# Side-chain swaps in a minibinder for a Bacillus YbaB/EbfC protein

The starting design was an 84-residue helical minibinder set against a YbaB/EbfC family nucleoid-associated protein from Bacillus, possibly a single domain of it. All structures and outcomes here are predictions from a structural model, plausible but untested by experiment.

Target sequence: MNESRFEKLRSDVFSYFNNEEFEPIEVTEKELVTLTIDENFQVKNLSIQANTNSFDIYQLEKGLIVAFNKAVQKVADLHGKRLSETILKNRSN

Starting design: MKEKVKRVAELYKKLDEQYQKNGGEVDEEILEEFLEAVLEVAEEAAEKGMNVLLFYVLKAKNLIVSGGPDKEDAEKILEQAKNL

Here is the predicted structure of the unmutated complex.
């Protein structure tokens, strides 16, 4: 890796982390839990769609864990996609 | 790729230990090794579309430059290695 290319990559990555923003991402798990999460991994809204006829605290807890982990993965994936575009653009130039 | 990611995670943990023990100072040779390892993973991850791995590896690098290592980020990197 030559020094010039490393310095440009470092600068572009630094700028990305200071300027990134996107609309909150919504995740729904099994029609039970819906949450939204922003680019800083902050949950903005949480909604539980409990059906009083079949409420199961263990299924709710499992759904929350799955929904949160899925939301974190989606935010990380979006960041990575945008970072990948920056890296591949620099290689062509 | 799996071996390159494990090396990044190991070097990050070493830097975290130094940061905590030495009041924010780290061994420059280890830091240089870490940055090179990060770039190797980042370029391959970008080419292969491994977005989540790419994000965590670059976040870990950026945190060392601006604020210091974070154990949670090291764990995320290791989780990605298990999925390779």
């Amino acid at each position: 890796m030559n020094e010039s290319r490393f310095e440009k990559l470092r600068s572009d990555v630094f700028s990305y982390f200071n300027n990134e923003e996107f609309e909150p991402i919504e995740v729904t798990e099994k029609e039970l839990v819906t949450l939204t999460i922003d680019e800083n991994f902050q949950v903005k809204n949480l909604s539980i769609q409990a059906n009083t006829n079949s409420f199961d605290i263990y299924q709710l807890e499992k759904g929350l864990i799955v929904a949160f982990n899925k939301a974190v993965q989606k935010v990380a994936d979006l960041h990575g996609k945008r970072l990948s575009e920056t890296i591949l653009k620099n290689r062509s130039n | 790729m799996k071996e390159k990611v494990k090396r990044v995670a190991e070097l990050y943990k070493k830097l975290d230990e130094q940061y905590q023990k030495n009041g924010g100072e780290v061994d420059e040779e280890i830091l240089e090794e870490f940055l090179e390892a990060v770039l190797e993973v980042a370029e391959e991850a970008a080419e292969k579309g491994m977005n989540v791995l790419l994000f965590y590896v670059l976040k870990a690098k950026n945190l060392i430059v601006s604020g210091g290592p974070d154990k949670e980020d090291a764990e995320k990197i290791l989780e990605q290695a298990k999925n390779l």

The binder met the target through its second and third helices. On helix 3, Leu54, Phe55 and Leu58 covered a largely hydrophobic target surface including Val13, Phe17, Phe41 and Leu83, while Asn51 hydrogen-bonded to the target's Asp77. On helix 2, Glu43 and Glu47 formed salt bridges with the target's Arg5 and Arg91, respectively.

## Step 1. E47V/F55L/Q80R

The binder's Glu47 had paired with target Arg91, and Gln80 had grazed target Gln73. Its Phe55 lay among the target's Phe17, Phe41, Ala76 and His79. The variant ranked lower than the start and could not be placed reliably. Losing the salt bridge or the aromatic ring may have contributed.

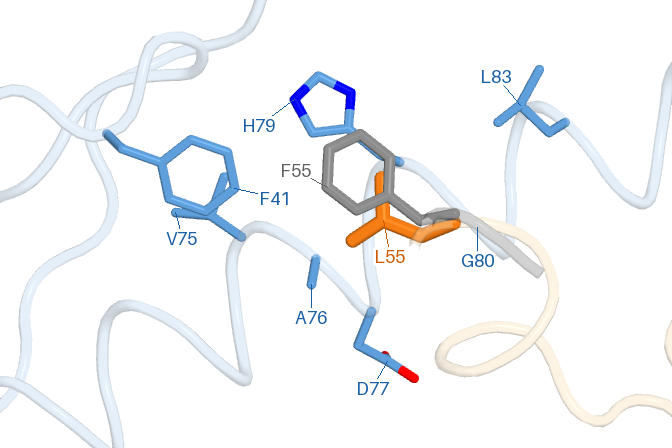
F55L overlaid on the earlier pose near Phe41, Ala76 and His79, with the old side chain gray, the new one orange and target residues blue. Dashes in these pictures mark polar contacts in a single prediction; the description keeps to bonds found in a majority of the models.

## Step 2. F55L/L58Y

Again made from the start, this step paired the Phe55 swap with one at the binder's Leu58, which touched target Val13 and Leu83. It was predicted to weaken binding, and no dependable pose emerged. Leucine may underfill the phenylalanine site, or tyrosine may crowd its neighbors.

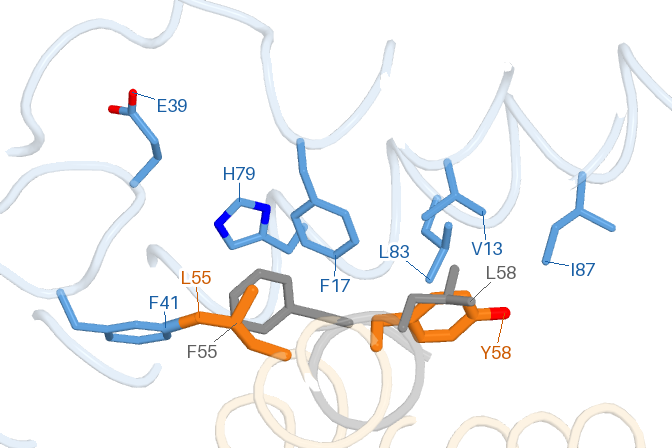
F55L/L58Y with target Val13, Phe17, Phe41 and Leu83.

## Step 3. E43L/A46L

The binder's Glu43 had paired with target Arg5. Its Ala46 touched target Ser84, Ile87 and Leu88, with a backbone hydrogen bond to Ser84. Placing leucine at both positions was predicted to destabilize the complex and left the binder's placement uncertain. The lost charge pairing is one possible cause.

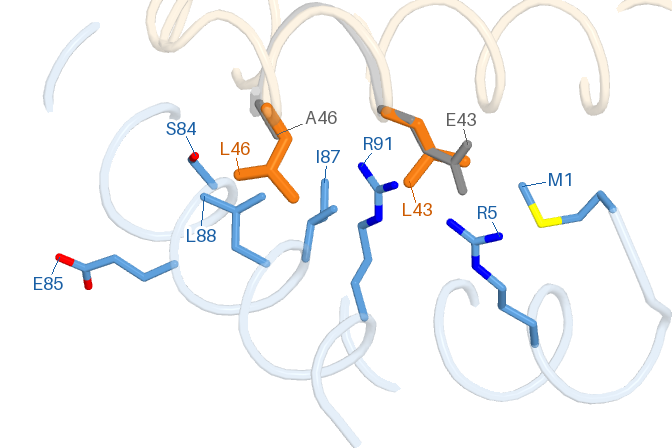
E43L/A46L overlaid on the earlier pose near target Arg5, Ser84, Ile87 and Leu88.

## Step 4. E36D/N83K

Neither the binder's Glu36 nor its Asn83 touched the target consistently. The variant ranked higher and became the current lead. The new residues also lacked steady contacts, so the interface offered no explanation.

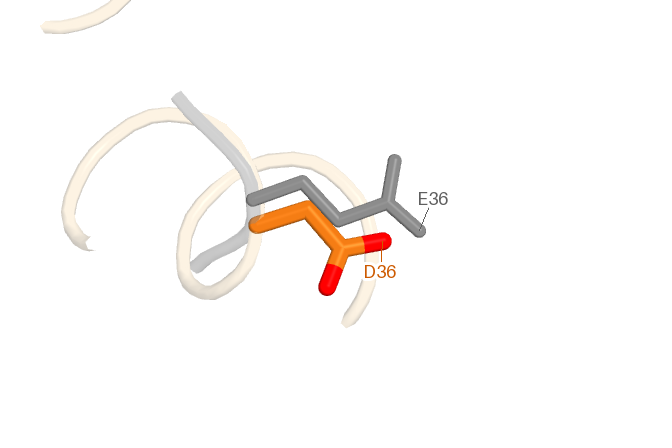
E36D, with no target residue near enough to be drawn.

## Step 5. K61L

In the current lead, the binder's Lys61 rested against target Arg10. This single swap was predicted to strengthen binding and was carried forward. Leu61 contacted target Val13 instead, and nearby contacts with target Ile87 and Arg91 were redistributed. Leucine probably helped by removing a positive charge beside an arginine and offering valine a nonpolar partner.

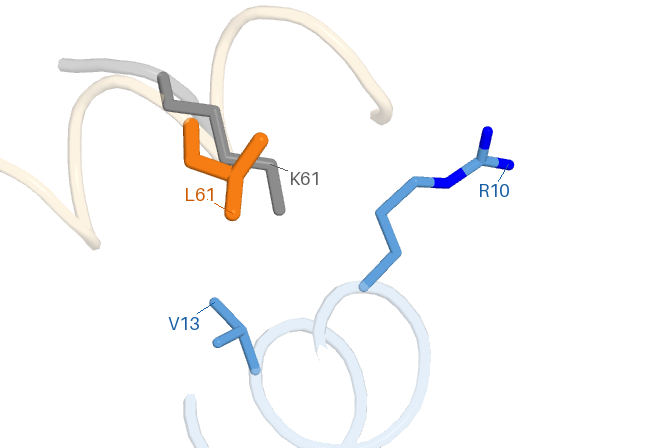
K61L with target Arg10 and Val13.

## Step 6. N62Y/V65Q

The binder's Asn62 had touched target Val13 and Phe17, and its Val65 had touched target Arg10. The variant was expected to be a stronger binder and became the current lead. Tyr62 lay against the target's Phe14, Phe17 and Asn18, hydrogen-bonding to the last, while Gln65 reached both Arg10 and Phe14. The larger side chains plausibly covered more of this aromatic patch, although their contributions were not separated.

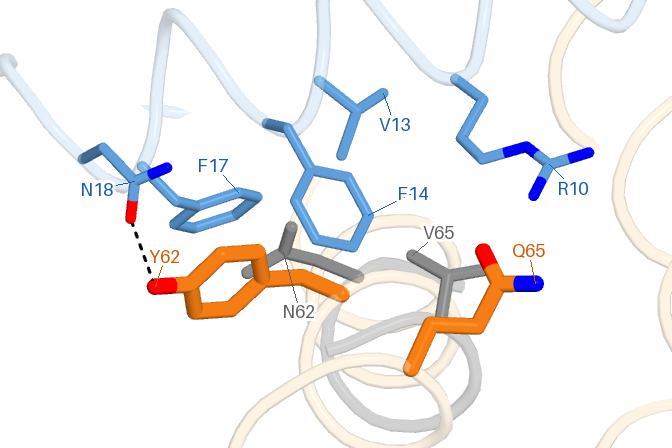
N62Y/V65Q with target Arg10, Phe14, Phe17 and Asn18.

## Step 7. S66T

The binder's Ser66 sat against target Phe14. With threonine there, the design ranked about the same, and the swap was not kept. Thr66 retained the contact while neighboring Gln65 lost its own with Phe14, suggesting little net gain from the added methyl group.

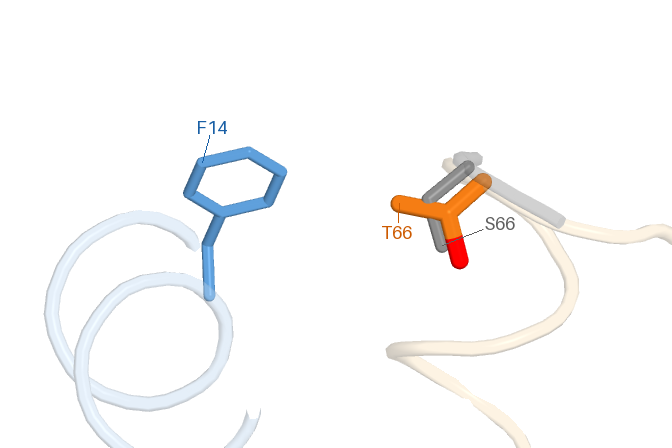
S66T with target Phe14.

## Step 8. E47L/N51S

The binder's Glu47 had paired with target Arg91, while its Asn51 hydrogen-bonded to target Asp77 and touched Gly80 and Lys81. Predicted binding was essentially unchanged, so the current lead stood. Leu47 traded the salt bridge for contact with target Leu88, and Ser51 preserved the hydrogen bond. That salt bridge therefore appeared replaceable.

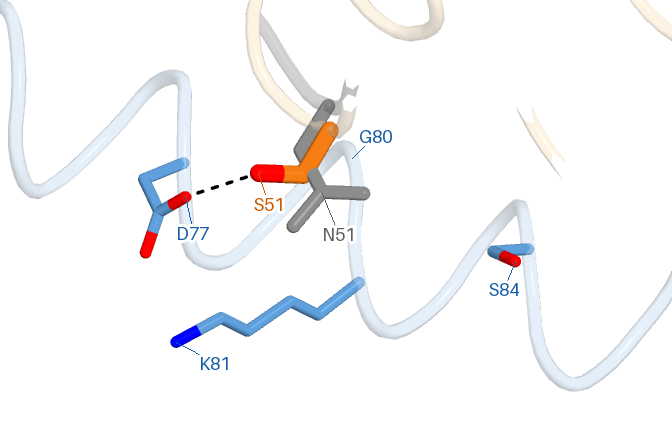
N51S with target Asp77, Gly80 and Lys81.

## Step 9. L35G/L39M

The binder's Leu35 and Leu39 had touched target Phe6 and Met1, respectively. The pair of swaps left the ranking about level and was set aside. Gly35 only brushed Phe6, but Met39 spread across the target's Met1, Arg5, Phe6 and Leu9. The flexible methionine may have compensated for the missing leucine side chain.

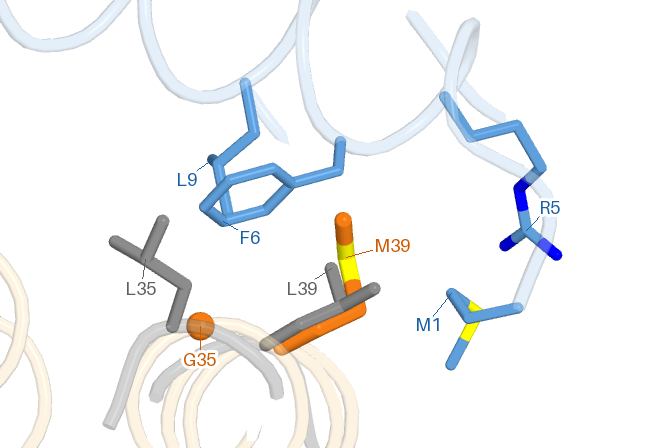
L35G/L39M with target Met1, Arg5, Phe6 and Leu9.

## Step 10. K6I/D16A/Q80E

The binder's Lys6 and Asp16, in helix 1, and Gln80, in helix 4, had no persistent target contacts in the current lead. Together the swaps were predicted to stabilize the complex, and all were retained. Only Glu80 reached the target, skimming Gln73. Contacts hardly explained the gain, though alanine's preference for helices might have steadied the binder's fold.

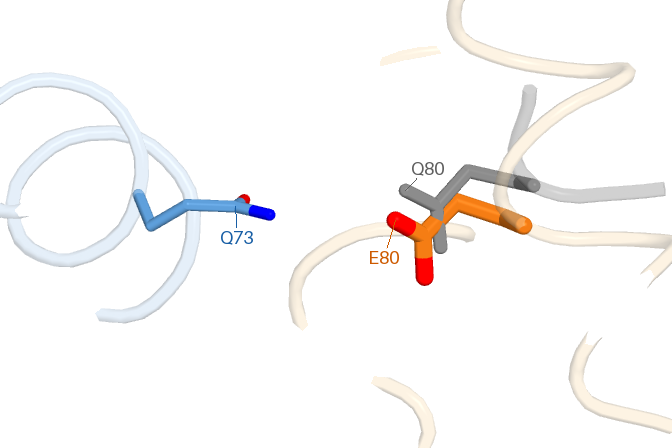
Q80E with target Gln73.

## Step 11. L35K/F55E/K59I

The binder's Leu35 had touched target Met1 and Phe6, while Phe55 occupied its pocket and Lys59 leaned on target Phe17. This variant was expected to be a much weaker binder, and the model found no convincing arrangement for it. Burying a charged glutamate in the largely nonpolar pocket was a likely cause, though the other swaps may have contributed.

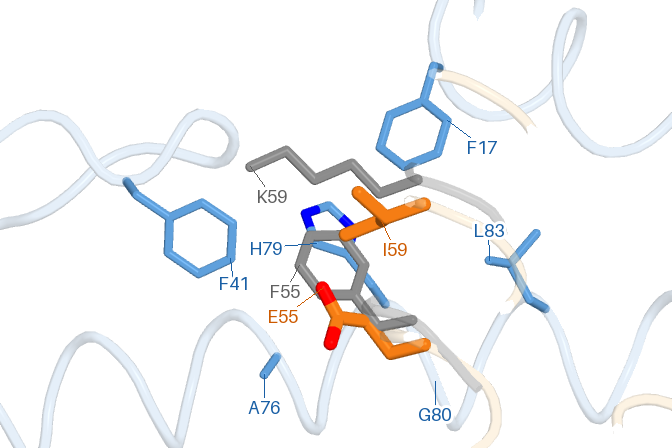
F55E/K59I with target Phe17, Phe41, Ala76 and His79.

## Step 12. V52L/K83E

The binder's Val52 had contacted target Ala76 and Asp77, and its Lys83 lightly met target Gln73. The variant ranked far lower. Leu52 touched target Phe41 and Ala76, Glu83 had no steady partner, and the binder's Ala46 lost its hydrogen bond to target Ser84. The longer leucine may have displaced the binder, although the charge reversal could also have mattered.

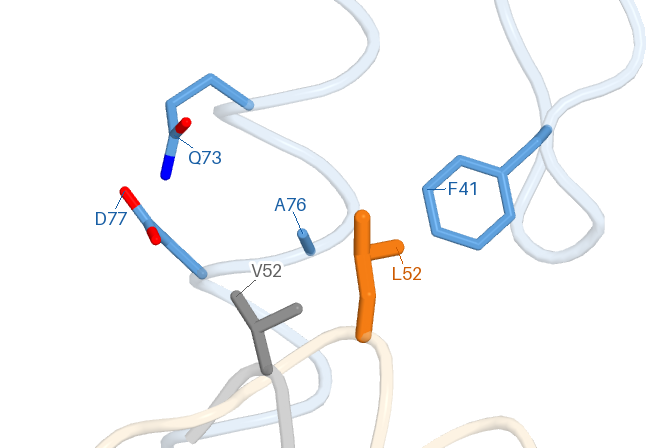
V52L with target Phe41, Ala76 and Asp77.

## Step 13. L35Q/F55Y/L58F

Alongside Leu35 and Phe55, this step changed the binder's Leu58, then touching target Leu9, Val13 and Leu83. The combination was predicted to weaken binding. Gln35 kept only target Phe6, Tyr55 retained the pocket contacts, and Phe58 added target Ile87, but the binder's Ala46 lost hold of target Ser84. Extra bulk in the center may have pushed that edge away.

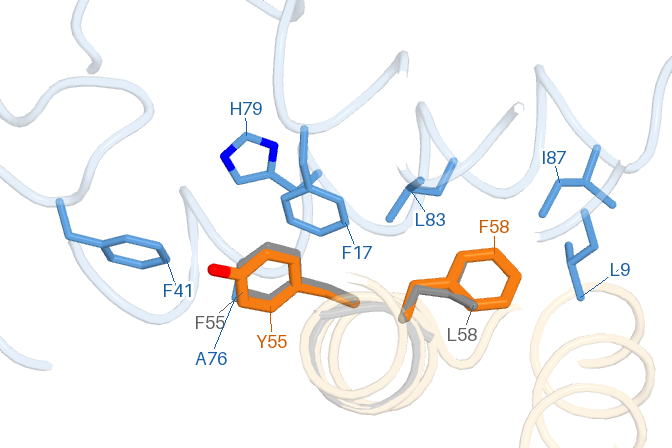
F55Y/L58F with target Leu9, Phe17, Phe41, Leu83 and Ile87.

## Step 14. F55H/Y56F

The binder's Phe55 and Tyr56 both touched target Ala76, with Phe55 also meeting Phe17, Phe41 and His79. The swaps were predicted to destabilize the complex severely. Both new rings kept the same partners, so contacts alone did not account for the drop. Histidine, smaller and more polar, probably suited the pocket poorly, but the loss of the Tyr56 hydroxyl was not tested separately.

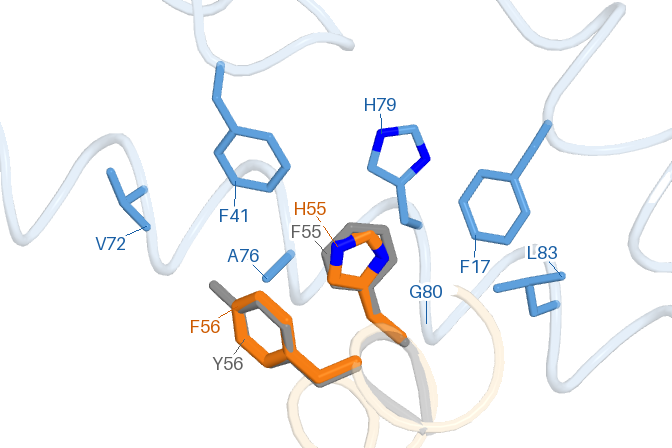
F55H/Y56F with target Phe17, Phe41, Ala76 and His79.

## Step 15. Y62H/Q65F

The binder's Tyr62 had covered target Phe14 and Phe17 and hydrogen-bonded to Asn18, while its Gln65 touched target Arg10 and Phe14. Little change in binding was predicted, and the current lead remained. His62 kept both phenylalanines but lost Asn18, and Phe65 met target Phe6 and Arg10. The new aromatic contact may have offset the missing hydrogen bond.

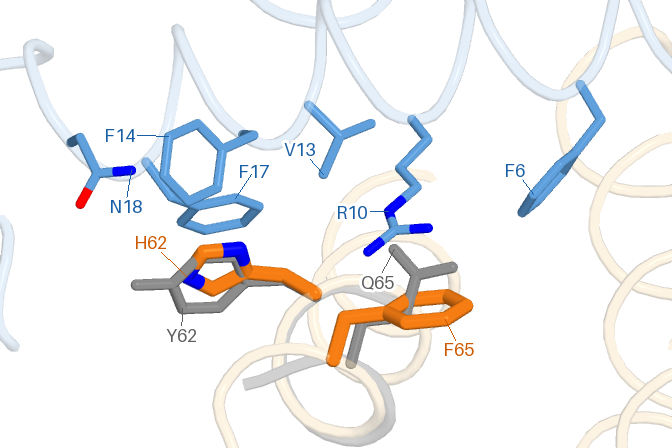
Y62H/Q65F with target Phe6, Arg10, Phe14 and Phe17.

## Step 16. S66G

This swap removed the binder's Ser66 side chain from beside target Phe14. The variant ranked much like the current lead and was not adopted. Gly66 made no steady contact, which, with the threonine result, suggested that this position contributed little.

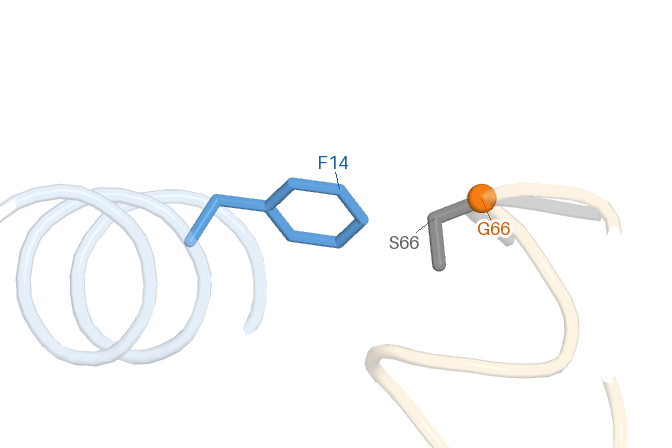
S66G with target Phe14.

## Step 17. E32I/A46I

The binder's Glu32 had grazed target Met1, and its Ala46 still lay against target Ser84, Ile87 and Leu88. The variant ranked higher and became the current lead. Ile32 had no steady contact, while Ile46 met Ile87 and Leu88. The Ser84 hydrogen bond and the salt bridge from binder Glu47 both disappeared. Fuller hydrophobic packing may have outweighed these losses. Leucine at 46 had fared worse in step 3, but it differs in shape and came with the loss of Glu43.

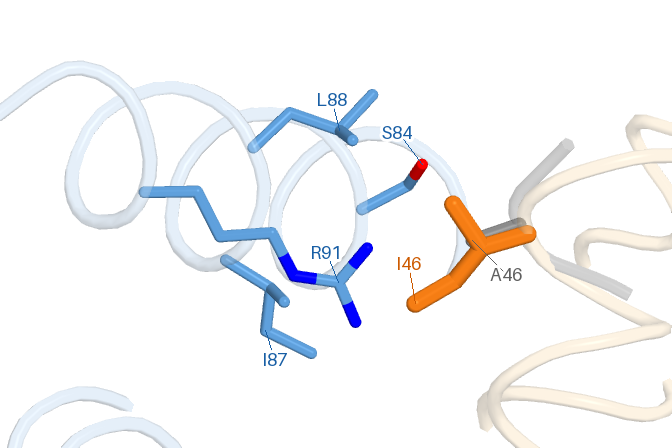
A46I with target Ser84, Ile87, Leu88 and Arg91.

## Step 18. E43I/Y62L

The binder's Glu43 now bridged target Arg5 and Arg91, and its Tyr62 still engaged target Phe14, Phe17 and Asn18. The variant was expected to be a weaker binder and was dropped. Ile43 made only glancing contact with Arg5. Leu62 kept the phenylalanines without the hydrogen bond, and the binder's Gln65 and Ser66 lost Phe14. Since step 15 had tolerated losing that hydrogen bond, the missing salt bridges or aromatic ring seemed likelier causes.

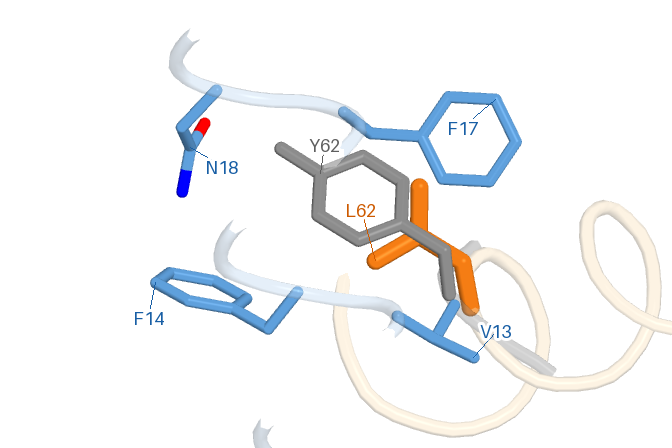
Y62L with target Phe14, Phe17 and Asn18.

## The final design

The best design was that of step 17, carrying K6I/D16A/E32I/E36D/A46I/K61L/N62Y/V65Q/Q80E/N83K. It ranked far higher than the start, and its interface was predicted with confidence.

Final design: MKEKVIRVAELYKKLAEQYQKNGGEVDEEILIEFLDAVLEVAEEAIEKGMNVLLFYVLKALYLIQSGGPDKEDAEKILEEAKKL

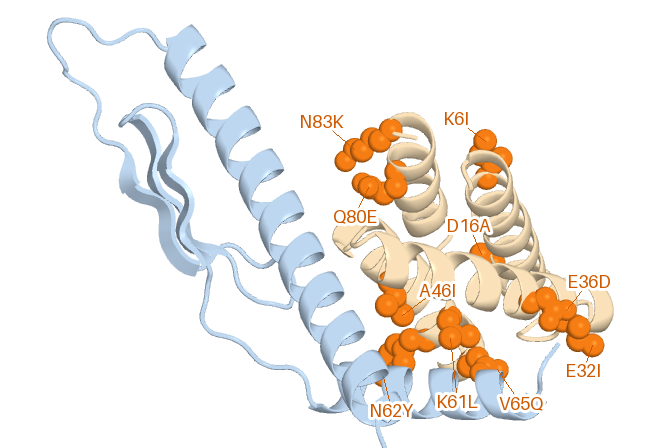
The whole final complex, with the target pale blue, the binder pale orange and side chains differing from the start as orange spheres.

## What this target wants from a binder

The predictions favor a hydrophobic face on binder helix 3, centered on Phe55 against the target's Phe17, Phe41, Ala76 and His79. Every variant replacing it ranked lower, although each carried other swaps. Around it, they favor a compact valine at 52, leucine at 58, and leucine over lysine at 61, facing the target's first helix.

Toward the edges, the favored designs placed an aromatic ring at binder position 62 against target Phe14 and Phe17, and isoleucine at 46 against target Ile87 and Leu88. They also kept a hydrogen-bond donor at 51 for target Asp77 and glutamate at 43 for target Arg5 and Arg91. Binder positions 47, 65 and 66 appeared more forgiving.

The predictions argue against polar, charged or smaller residues at binder position 55, added bulk at 52 or 58, and hydrophobic replacements for Glu43, with the caution that all these changes were tested only in combination.